# Nanobody recognition of a phage gp6-like connector protein

A proline in a loop of the target nestles against aromatic side chains of the nanobody, marking one edge of a site that continues across several strands. The target is a phage gp6-like head-tail connector protein from Alphaproteobacteria.

Target sequence: MTHMVTSPPAVEPVSVAELRAQVRLVHTQEDALLEHYIKAARQHVEALTRRALITQTLQVVLDAWPAGRAVRLPVGPVQDVLAVNLMDGDGVPQPLPFSAWRFYRGSEPGSLRAAPGMGPVEPVNGIQIEFIAGYGPNGSSVPEPLRQAILLLAAHWYENREASVEFGNGTMPQALDRLLSTYRLVLL

Starting nanobody: QVQLQESGGGLVQAGGSLRLSCAASGFTISRFPMGWYRQAPGKEREFVAWIGLYGSTEYADSVKGRFTISRDNAKNTVYLQMNSLKPEDTAVYYCARLGLASGGTNFYWGQGTQVTVSS

Predicted complex (target, then binder):
């Protein structure tokens, strides 16, 4: 079984001021609400694309090595792998030396392999991989289509909070899909 | 234990230069993106400069062309060279390292070093 552990990013890819401008507010009384919509929209775009937008560390836990001890990381763009840990009988992570595995820089999805000739790598209680993914430290690092997807989605939720949501809008879902289409991470 | 110790702050005349240093212990700086942030009295902490794993850099617009971030892996130290300083650069400068997913924090911060630019 595979699962992810993440921490929240240090900043959001878009600012409250940018969302305020998108929805044409001229006051700041709703800034806390706008912050919540930005956070929710960012999380949604990250889930839809399988991408970390602002650079952050992530952890994936595996029960066992995949075939060939080759791992494809489920979130990108991967900048580096910090550690590969074998979980011992007490659930304590035991780091593999860097010589026992290799991360293939520039791979998409991010790929690493534990090499048999580089030492014993069989887990007792699973495998924990800590890695860095994202585009950089702030919104200017994030590809503009992804920033625009966050703004569109957050603005949509804000505007529909004040009006009936029963009107279907195929244009909004299609615009979102077009913005995200080239960024979706494909896992095999 | 992760520790970041800034140094090199002080009082300088407008137009002058300073070099800040951030000595790191408890981890290898080449394995993490790192940056500098600053906080002026009464203002929010703001981004200044960032250095990525492969040497890519990013700067706030207000400091582009004047500040340079670099690192020396042998000394486990990150630098901020600040040239053409202006009174608006007056702030406490903090070194930052990206936090771990399991730790629940976005950054590890140093204690800060004061930079004061007189007109």
């Amino acid at each position: 079984m595979t699962h992810m552990v993440t921490s929240p990013p240090a900043v959001e890819p878009v600012s409250v001021a940018e969302l305020r401008a998108q929805v044409r507010l001229v006051h700041t009384q709703e800034d806390a609400l706008l912050e919540h919509y930005i956070k929710a929209a960012r999380q949604h775009v990250e889930a839809l694309t399988r991408r970390a937008l602002i650079t952050q560390t992530l952890q994936v836990v595996l029960d066992a090595w995949p075939a060939g001890r080759a791992v494809r990381l489920p979130v990108g763009p991967v900048q580096d792998v910090l550690a590969v840990n074998l979980m011992d009988g007490d659930g304590v992570p035991q780091p593999l030396p860097f010589s026992a595995w290799r991360f293939y820089r520039g791979s998409e999805p991010g790929s690493l392999r534990a090499a048999p000739g580089m030492g014993p790598v069989e887990p007792v209680n699973g495998i924990q991989i800590e890695f860095i993914a994202g585009y950089g430290p702030n919104g200017s690092s994030v590809p503009e289509p992804l920033r625009q997807a966050i703004l569109l989605l957050a603005a949509h939720w804000y505007e529909n909070r004040e009006a009936s949501v029963e009107f279907g809008n195929g244009t909004m879902p299609q615009a979102l899909d077009r913005l995200l289409s080239t960024y979706r991470l494909v896992l095999l | 234990q992760v520790q970041l110790q800034e140094s090199g702050g002080g009082l300088v005349q407008a137009g002058g230069s300073l070099r800040l240093s951030c000595a790191a212990s408890g981890f290898t700086i080449s394995r993490f993106p790192m940056g500098w942030y600053r906080q002026a009295p009464g203002k929010e902490r703001e981004f200044v400069a960032w250095i990525g794993l492969y040497g890519s850099t990013e700067y706030a617009d207000s400091v582009k062309g004047r500040f340079t971030i670099s690192r020396d892996n042998a000394k486990n130290t990150v630098y901020l060279q600040m040239n053409s300083l202006k009174p608006e650069d007056t702030a406490v400068y903090y070194c930052a390292r990206l936090g771990l997913a399991s730790g629940g924090t976005n950054f590890y911060w140093g204690q800060g070093t004061q930079v004061t630019v007189s007109s």

All structures and outcomes here are computed predictions, untested by experiment. Residues are numbered sequentially along each chain, not by an antibody scheme. Each design mutates the best nanobody so far, called the reference, and is compared with it.

## The CDR loops and the surface beneath them

Design 1 applies F32Y/P33L/Y54R to the starting nanobody. In CDR1, Phe32 and Pro33 rest on the target's Leu82 and Ile132, respectively, while Tyr54 of CDR2 lies against target Arg105 and hydrogen-bonds to it. The combination is predicted to be severely damaging, and no reliable binding pose emerges. Larger CDR1 side chains may crowd the hydrophobic patch, and an arginine facing Arg105 may be repelled.

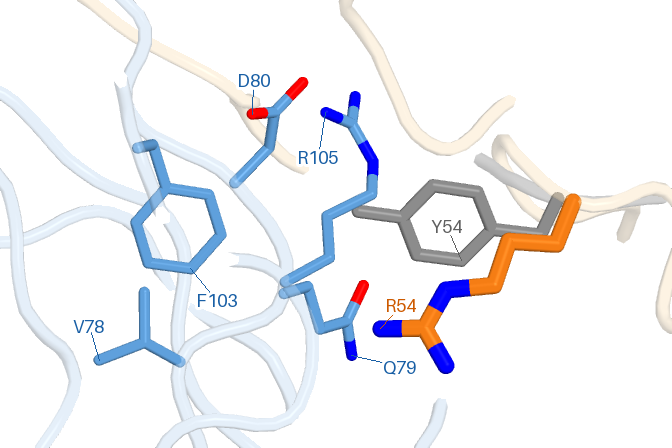
The Y54R site near target Asp80, Phe103 and Arg105, with the old side chain gray, the new one orange and target residues blue. Dashes in these pictures mark polar contacts in a single prediction; only those that persist from model to model count as bonds in the text.

Design 2 carries L53R/L100A/N106P. Leu53 of CDR2 touches target Asp80 and Ile132. In CDR3, Leu100 grazes the target's strands and Asn106 lies on its Pro9 and Ala10. Predicted affinity decreases sharply. Without a dependable structure the cause is uncertain, although proline could constrain the CDR3 backbone unfavorably.

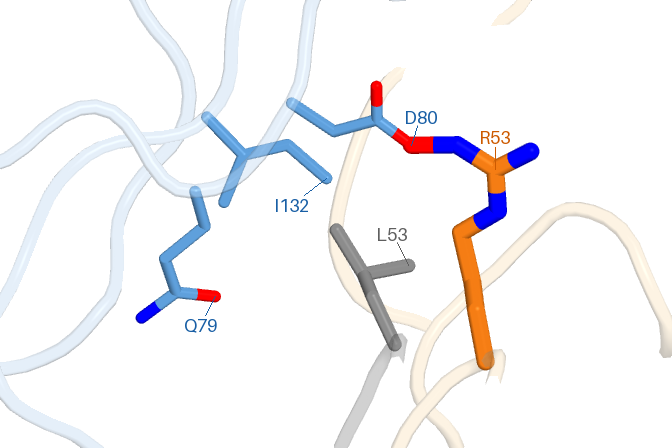
L53R with target Gln79, Asp80 and Ile132.

In design 3, E58D/T105G/N106P, the same proline accompanies changes to Thr105, which brushes target Ser7, and to Glu58 of CDR2, which contacts target Pro137 and hydrogen-bonds to Ser141. These mutations are predicted to destabilize the complex greatly, leaving its geometry unresolved. Aspartate may be too short for the glutamate's contacts, and a glycine-proline pair may redirect CDR3.

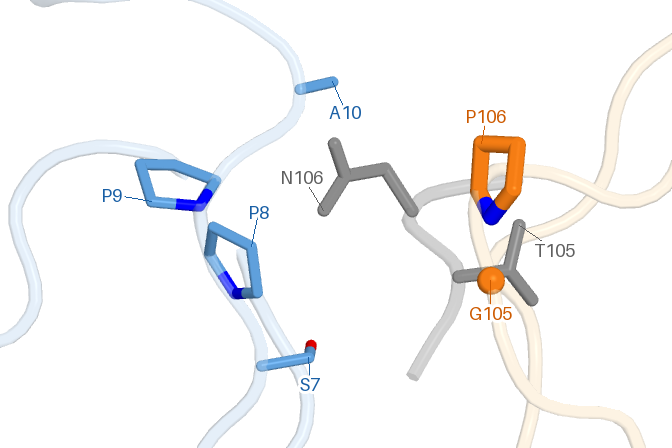
The N106P and T105G sites beside target Ser7 through Ala10.

Design 4, W50F/L98Y, alters Trp50 of CDR2, another partner of target Pro137, and Leu98 of CDR3, which sits on target Thr55, Gln56 and Thr57. A large decrease in predicted affinity follows, with no convincing pose. Phenylalanine probably covers less of the proline, while tyrosine may not fit the leucine's space.

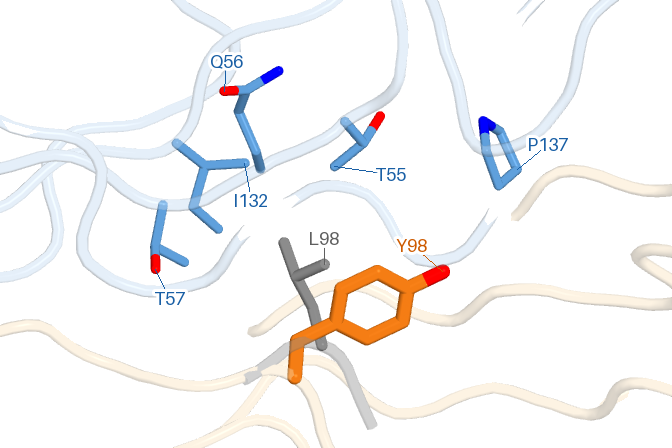
L98Y among target Thr55, Gln56, Thr57 and Ile132.

Design 5 pairs two CDR3 mutations, T105G/F107L. Thr105 has only its glancing contact, whereas Phe107 rests on target Ala10. The pair is predicted to be strongly damaging, and the nanobody cannot be placed reliably. Added flexibility and a smaller hydrophobic side chain may together loosen the loop in this background.

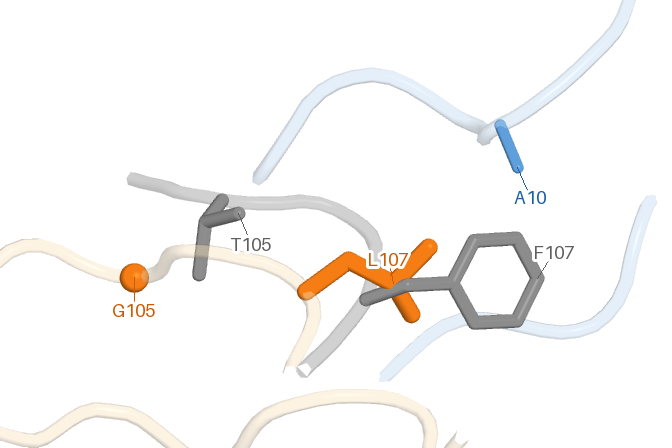
The F107L and T105G sites with target Ala10.

Design 6, E58Y/G99Q, replaces the glutamate beside target Pro137 and a CDR3 glycine whose backbone hydrogen-bonds to target Thr57. Predicted affinity falls steeply, and no clear arrangement remains. A side chain at position 99 could obstruct the close approach of the backbone, though the bulky tyrosine may also contribute.

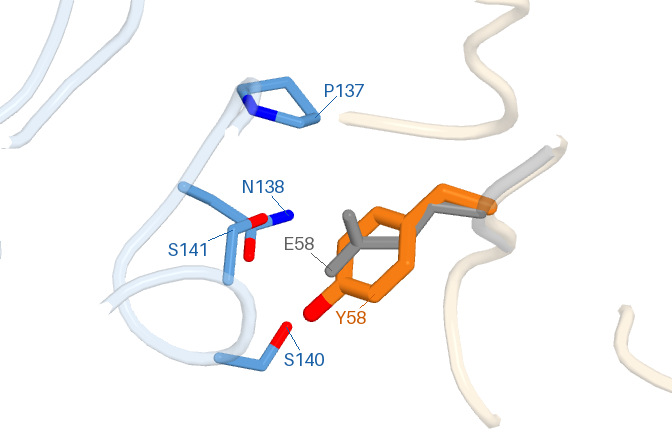
The E58Y site near target Pro137, Asn138 and Ser141.

## The Asp80 strand and neighboring loops

Design 7 combines L53R/N106S/F107L, changing the leucine beside target Asp80 and both residues that meet the target's Pro9-Ala10 loop. The set is predicted to be tolerated, with essentially no net change, so the starting nanobody remains the reference.

The modelled pose shifts. Arg53 forms a salt bridge with target Asp80 and leans on Leu82, while Leu107 keeps the contact with target Ala10. In the nanobody framework, Tyr37 reaches target Ala10 and Val11, and Glu44 reaches Ser15. However, Ser106 only skims target Thr6 and Ser7, and Leu98 loses target Thr57. Gains and losses plausibly cancel.

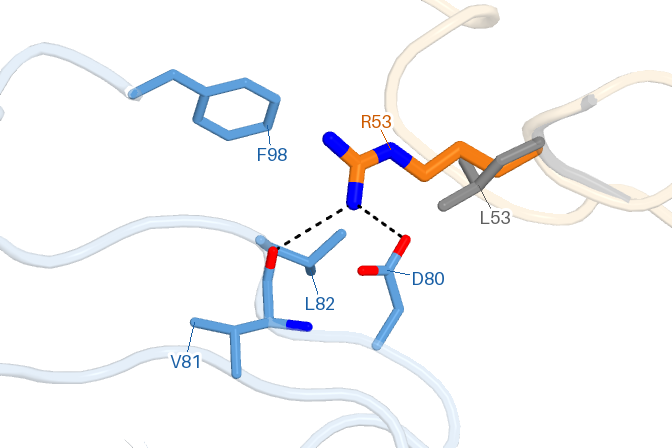
L53R with target Asp80, Leu82 and Phe98.

Design 8, R31F/L98H, changes Arg31 of CDR1, which lies against the target's Phe98, and the nanobody's own Leu98, over target Thr55 to Thr57. The pair is predicted to destabilize the complex severely, and it yields no trustworthy pose. A polar ring may substitute poorly for leucine, but its effect cannot be separated from the loss of arginine.

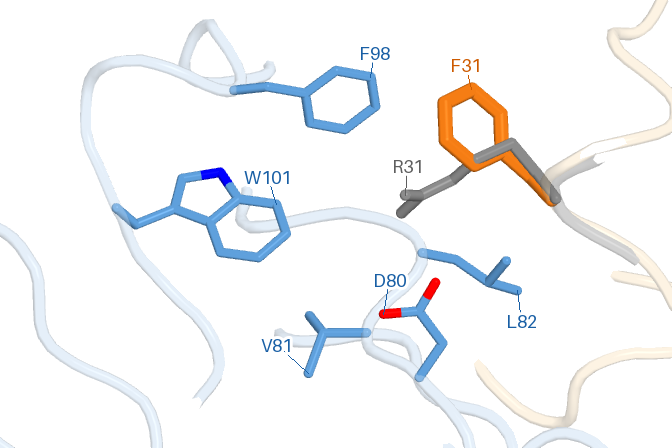
The R31F site near target Leu82, Phe98 and Trp101.

Design 9, L53N/Y54K/L98N, replaces side chains that touch target Ile132, Arg105 and Thr57, respectively. Predicted affinity decreases greatly, and the new contacts cannot be assigned. The asparagines probably give up hydrophobic packing, while lysine, like the earlier arginine at position 54, would bring positive charge toward target Arg105.

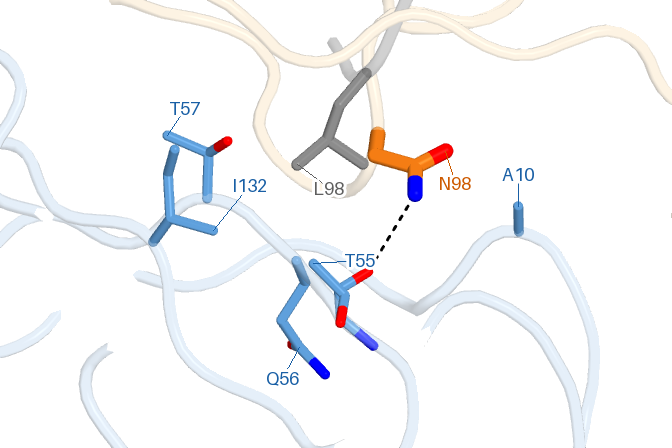
L98N with target Thr55, Gln56, Thr57 and Ile132.

Design 10 stays within CDR2: L53P/E58G removes the leucine at target Asp80 and Ile132 and the glutamate at target Pro137 and Ser141. This is predicted to be highly damaging, with no settled binding mode. Proline may distort the loop, and glycine cannot replace the glutamate's side-chain interactions.

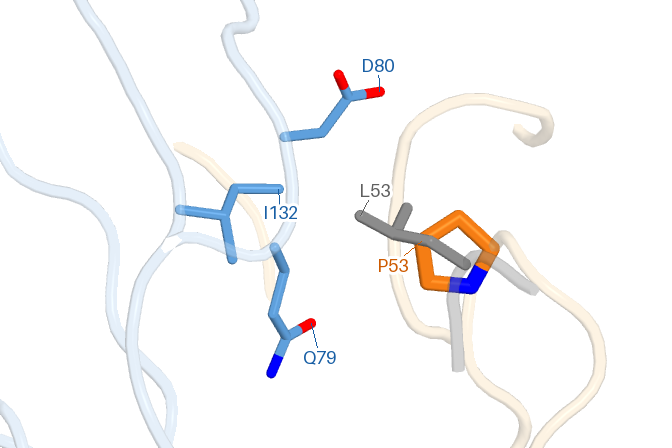
The L53P site near target Gln79, Asp80 and Ile132.

In design 11, W50V/N106Q, the residues replaced each meet a target proline, Trp50 at Pro137 and Asn106 at Pro9. The complex is predicted to be much less stable, and its structure is uncertain. Valine lacks the broad aromatic face that suits a proline ring, a plausible cost alongside any from the longer glutamine.

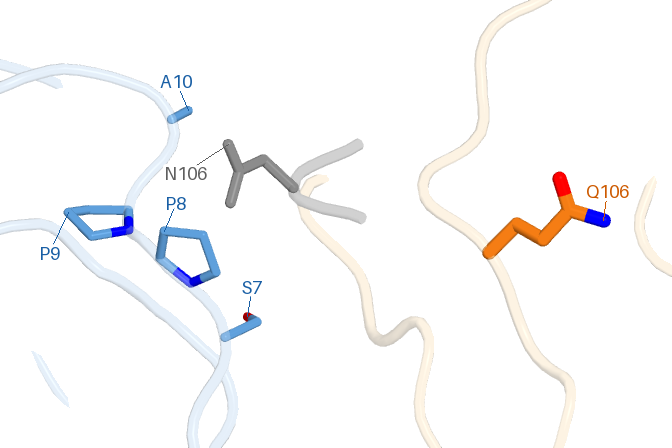
The N106Q site beside target Ser7 through Ala10.

Design 12 carries L53R/G103E/F107L. It changes the leucine at target Asp80, the phenylalanine at target Ala10, and Gly103, a CDR3 residue with no persistent target contact. Predicted affinity increases greatly, and this design becomes the reference.

Arg53 again pairs its positive charge with target Asp80, and Leu107 rests on target Ala10. Glu103 makes no lasting contact, but neighboring Ser102 gains a hydrogen bond to target Glu130. Design 7 shares L53R/F107L, so the difference between the two lies in adding Glu103, keeping Asn106, or both. Any effect of Glu103 may be indirect, perhaps through loop shape.

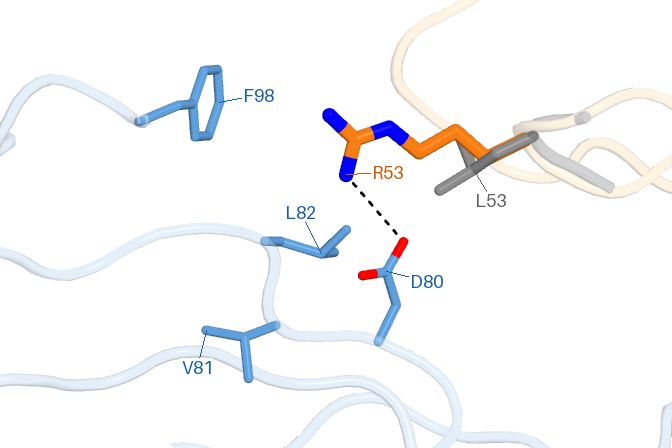
L53R beside target Asp80, Val81 and Leu82.

## The CDR2 tip and CDR3 along the target's strands

Design 13 applies R53P/L100Y/L107Q to the new reference, in which Arg53 pairs with target Asp80, Leu100 lies on target Leu82 and Glu130, and Leu107 covers target Ala10. The mutations are predicted to be very damaging, and no credible pose results. Proline cannot form the salt bridge, and the two leucine sites may accept a bulkier or more polar residue poorly.

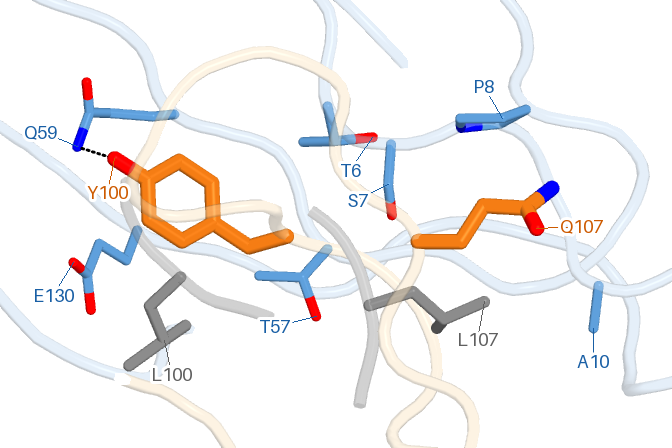
L100Y and L107Q with target Ser7, Ala10, Thr57 and Glu130.

Design 14, Y54G/T105G, removes two side chains. In the reference, Tyr54 hydrogen-bonds to target Asp80 and touches Arg105, while Thr105 only grazes target Thr6. The pair is predicted to be advantageous, and both glycines are carried forward in a new reference.

Gly54 has no steady contact and Gly105 remains marginal, but Asn106 gains a backbone-to-backbone hydrogen bond with target Thr6. Glycine may allow the adjacent backbone to align with that strand. Neither mutation is isolated, however, and T105G also appears in designs 3 and 5, so any benefit from it seems to depend on context.

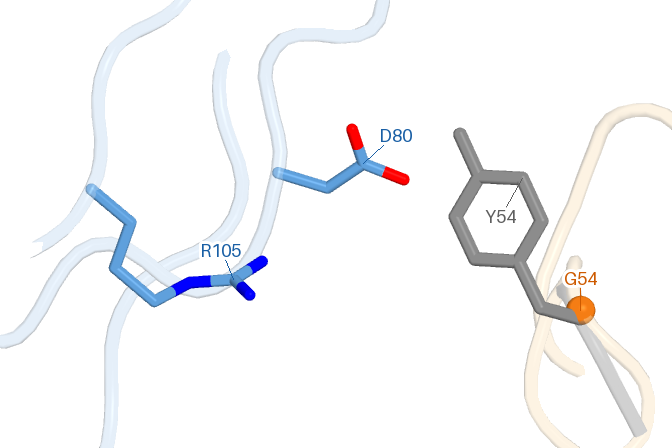
Y54G with target Asp80 and Arg105.

Design 15, L98P/L100T/L107Y, replaces the CDR3 leucines. Leu98 now contacts target Gln56, Thr57 and Ile132, Leu100 meets target Leu82 and Glu130, and Leu107 meets target Ser7 and Ala10. Predicted affinity decreases sharply.

Tyr107 preserves the leucine's contacts and adds a hydrogen bond to the backbone of target Thr55, but Pro98 and Thr100 hardly reach the surface. Glu44 also loses target Ser15, and Arg53 loses target Leu82. The added bond apparently cannot repay the lost packing.

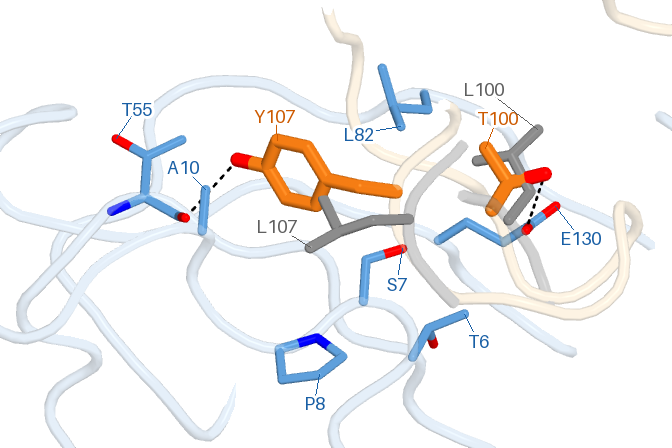
L107Y and L100T with target Ser7, Ala10, Thr55, Leu82 and Glu130.

Design 16, E58D/L98K/S102W, changes the glutamate at target Pro137, the leucine at target Ile132, and Ser102, which hydrogen-bonds to target Glu130 through both backbone and side chain. The set is predicted to destabilize the complex greatly, and the reference stands. No reliable pose is available, but lysine may bury a charge, and tryptophan replaces a small hydroxyl group with a bulky ring system.

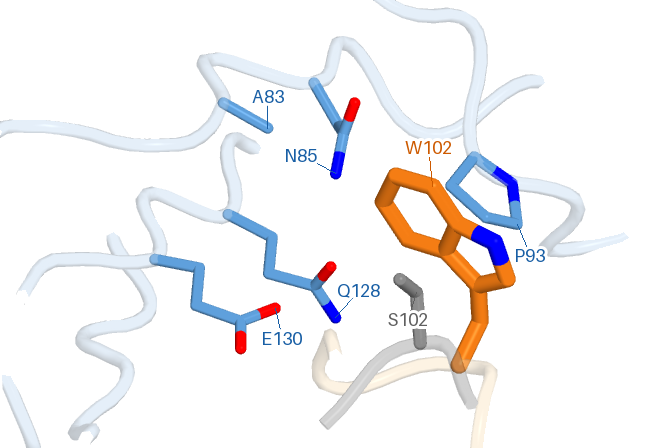
S102W with target Asn85, Gln128 and Glu130.

## The interface as a whole

Design 14 ranks highest, with predicted affinity far above that of the start and a confidently modelled interface. In all, it carries L53R/Y54G/G103E/T105G/F107L.

Final nanobody: QVQLQESGGGLVQAGGSLRLSCAASGFTISRFPMGWYRQAPGKEREFVAWIGRGGSTEYADSVKGRFTISRDNAKNTVYLQMNSLKPEDTAVYYCARLGLASEGGNLYWGQGTQVTVSS

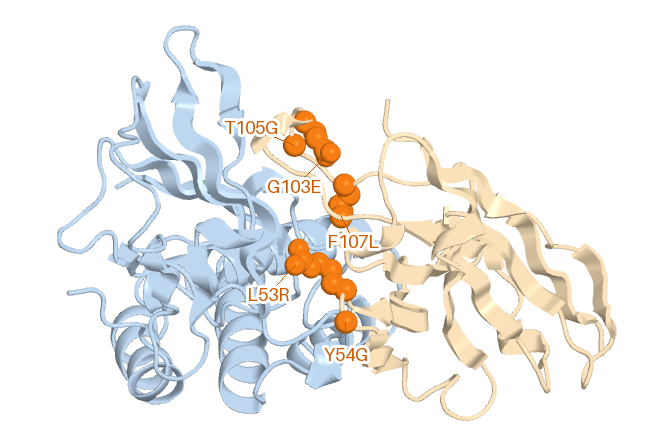
The final complex, with the target pale blue, the nanobody pale orange and side chains that differ from the start as orange spheres.

The predictions favor a CDR3 that binds the target's strands through its backbone: Gly99 to target Ser7 and Thr57, Ala101 and Ser102 to target Glu130, and Asn106 to target Thr6. Leucines at 98, 100 and 107 supply the surrounding packing. Elsewhere they favor arginine at 53 opposite target Asp80, Phe32 and Pro33 over target Leu82 and Ile132, and aromatic Phe47 and Trp50, with Glu58, around target Pro137. Framework residues Tyr37, Glu44, Arg45 and Trp109 extend the interface over target Ala10, Val11, Ser15 and Val16. In this setting, positions 54 and 105 need no side chain.

The predictions disfavor combinations that put a polar, aromatic or proline residue at 98, shrink Trp50, replace Glu58, enlarge Gly99 or Ser102, add positive charge at 54, or place proline at 53 or 106. Because every design changes several residues, these preferences apply most securely to the combinations examined.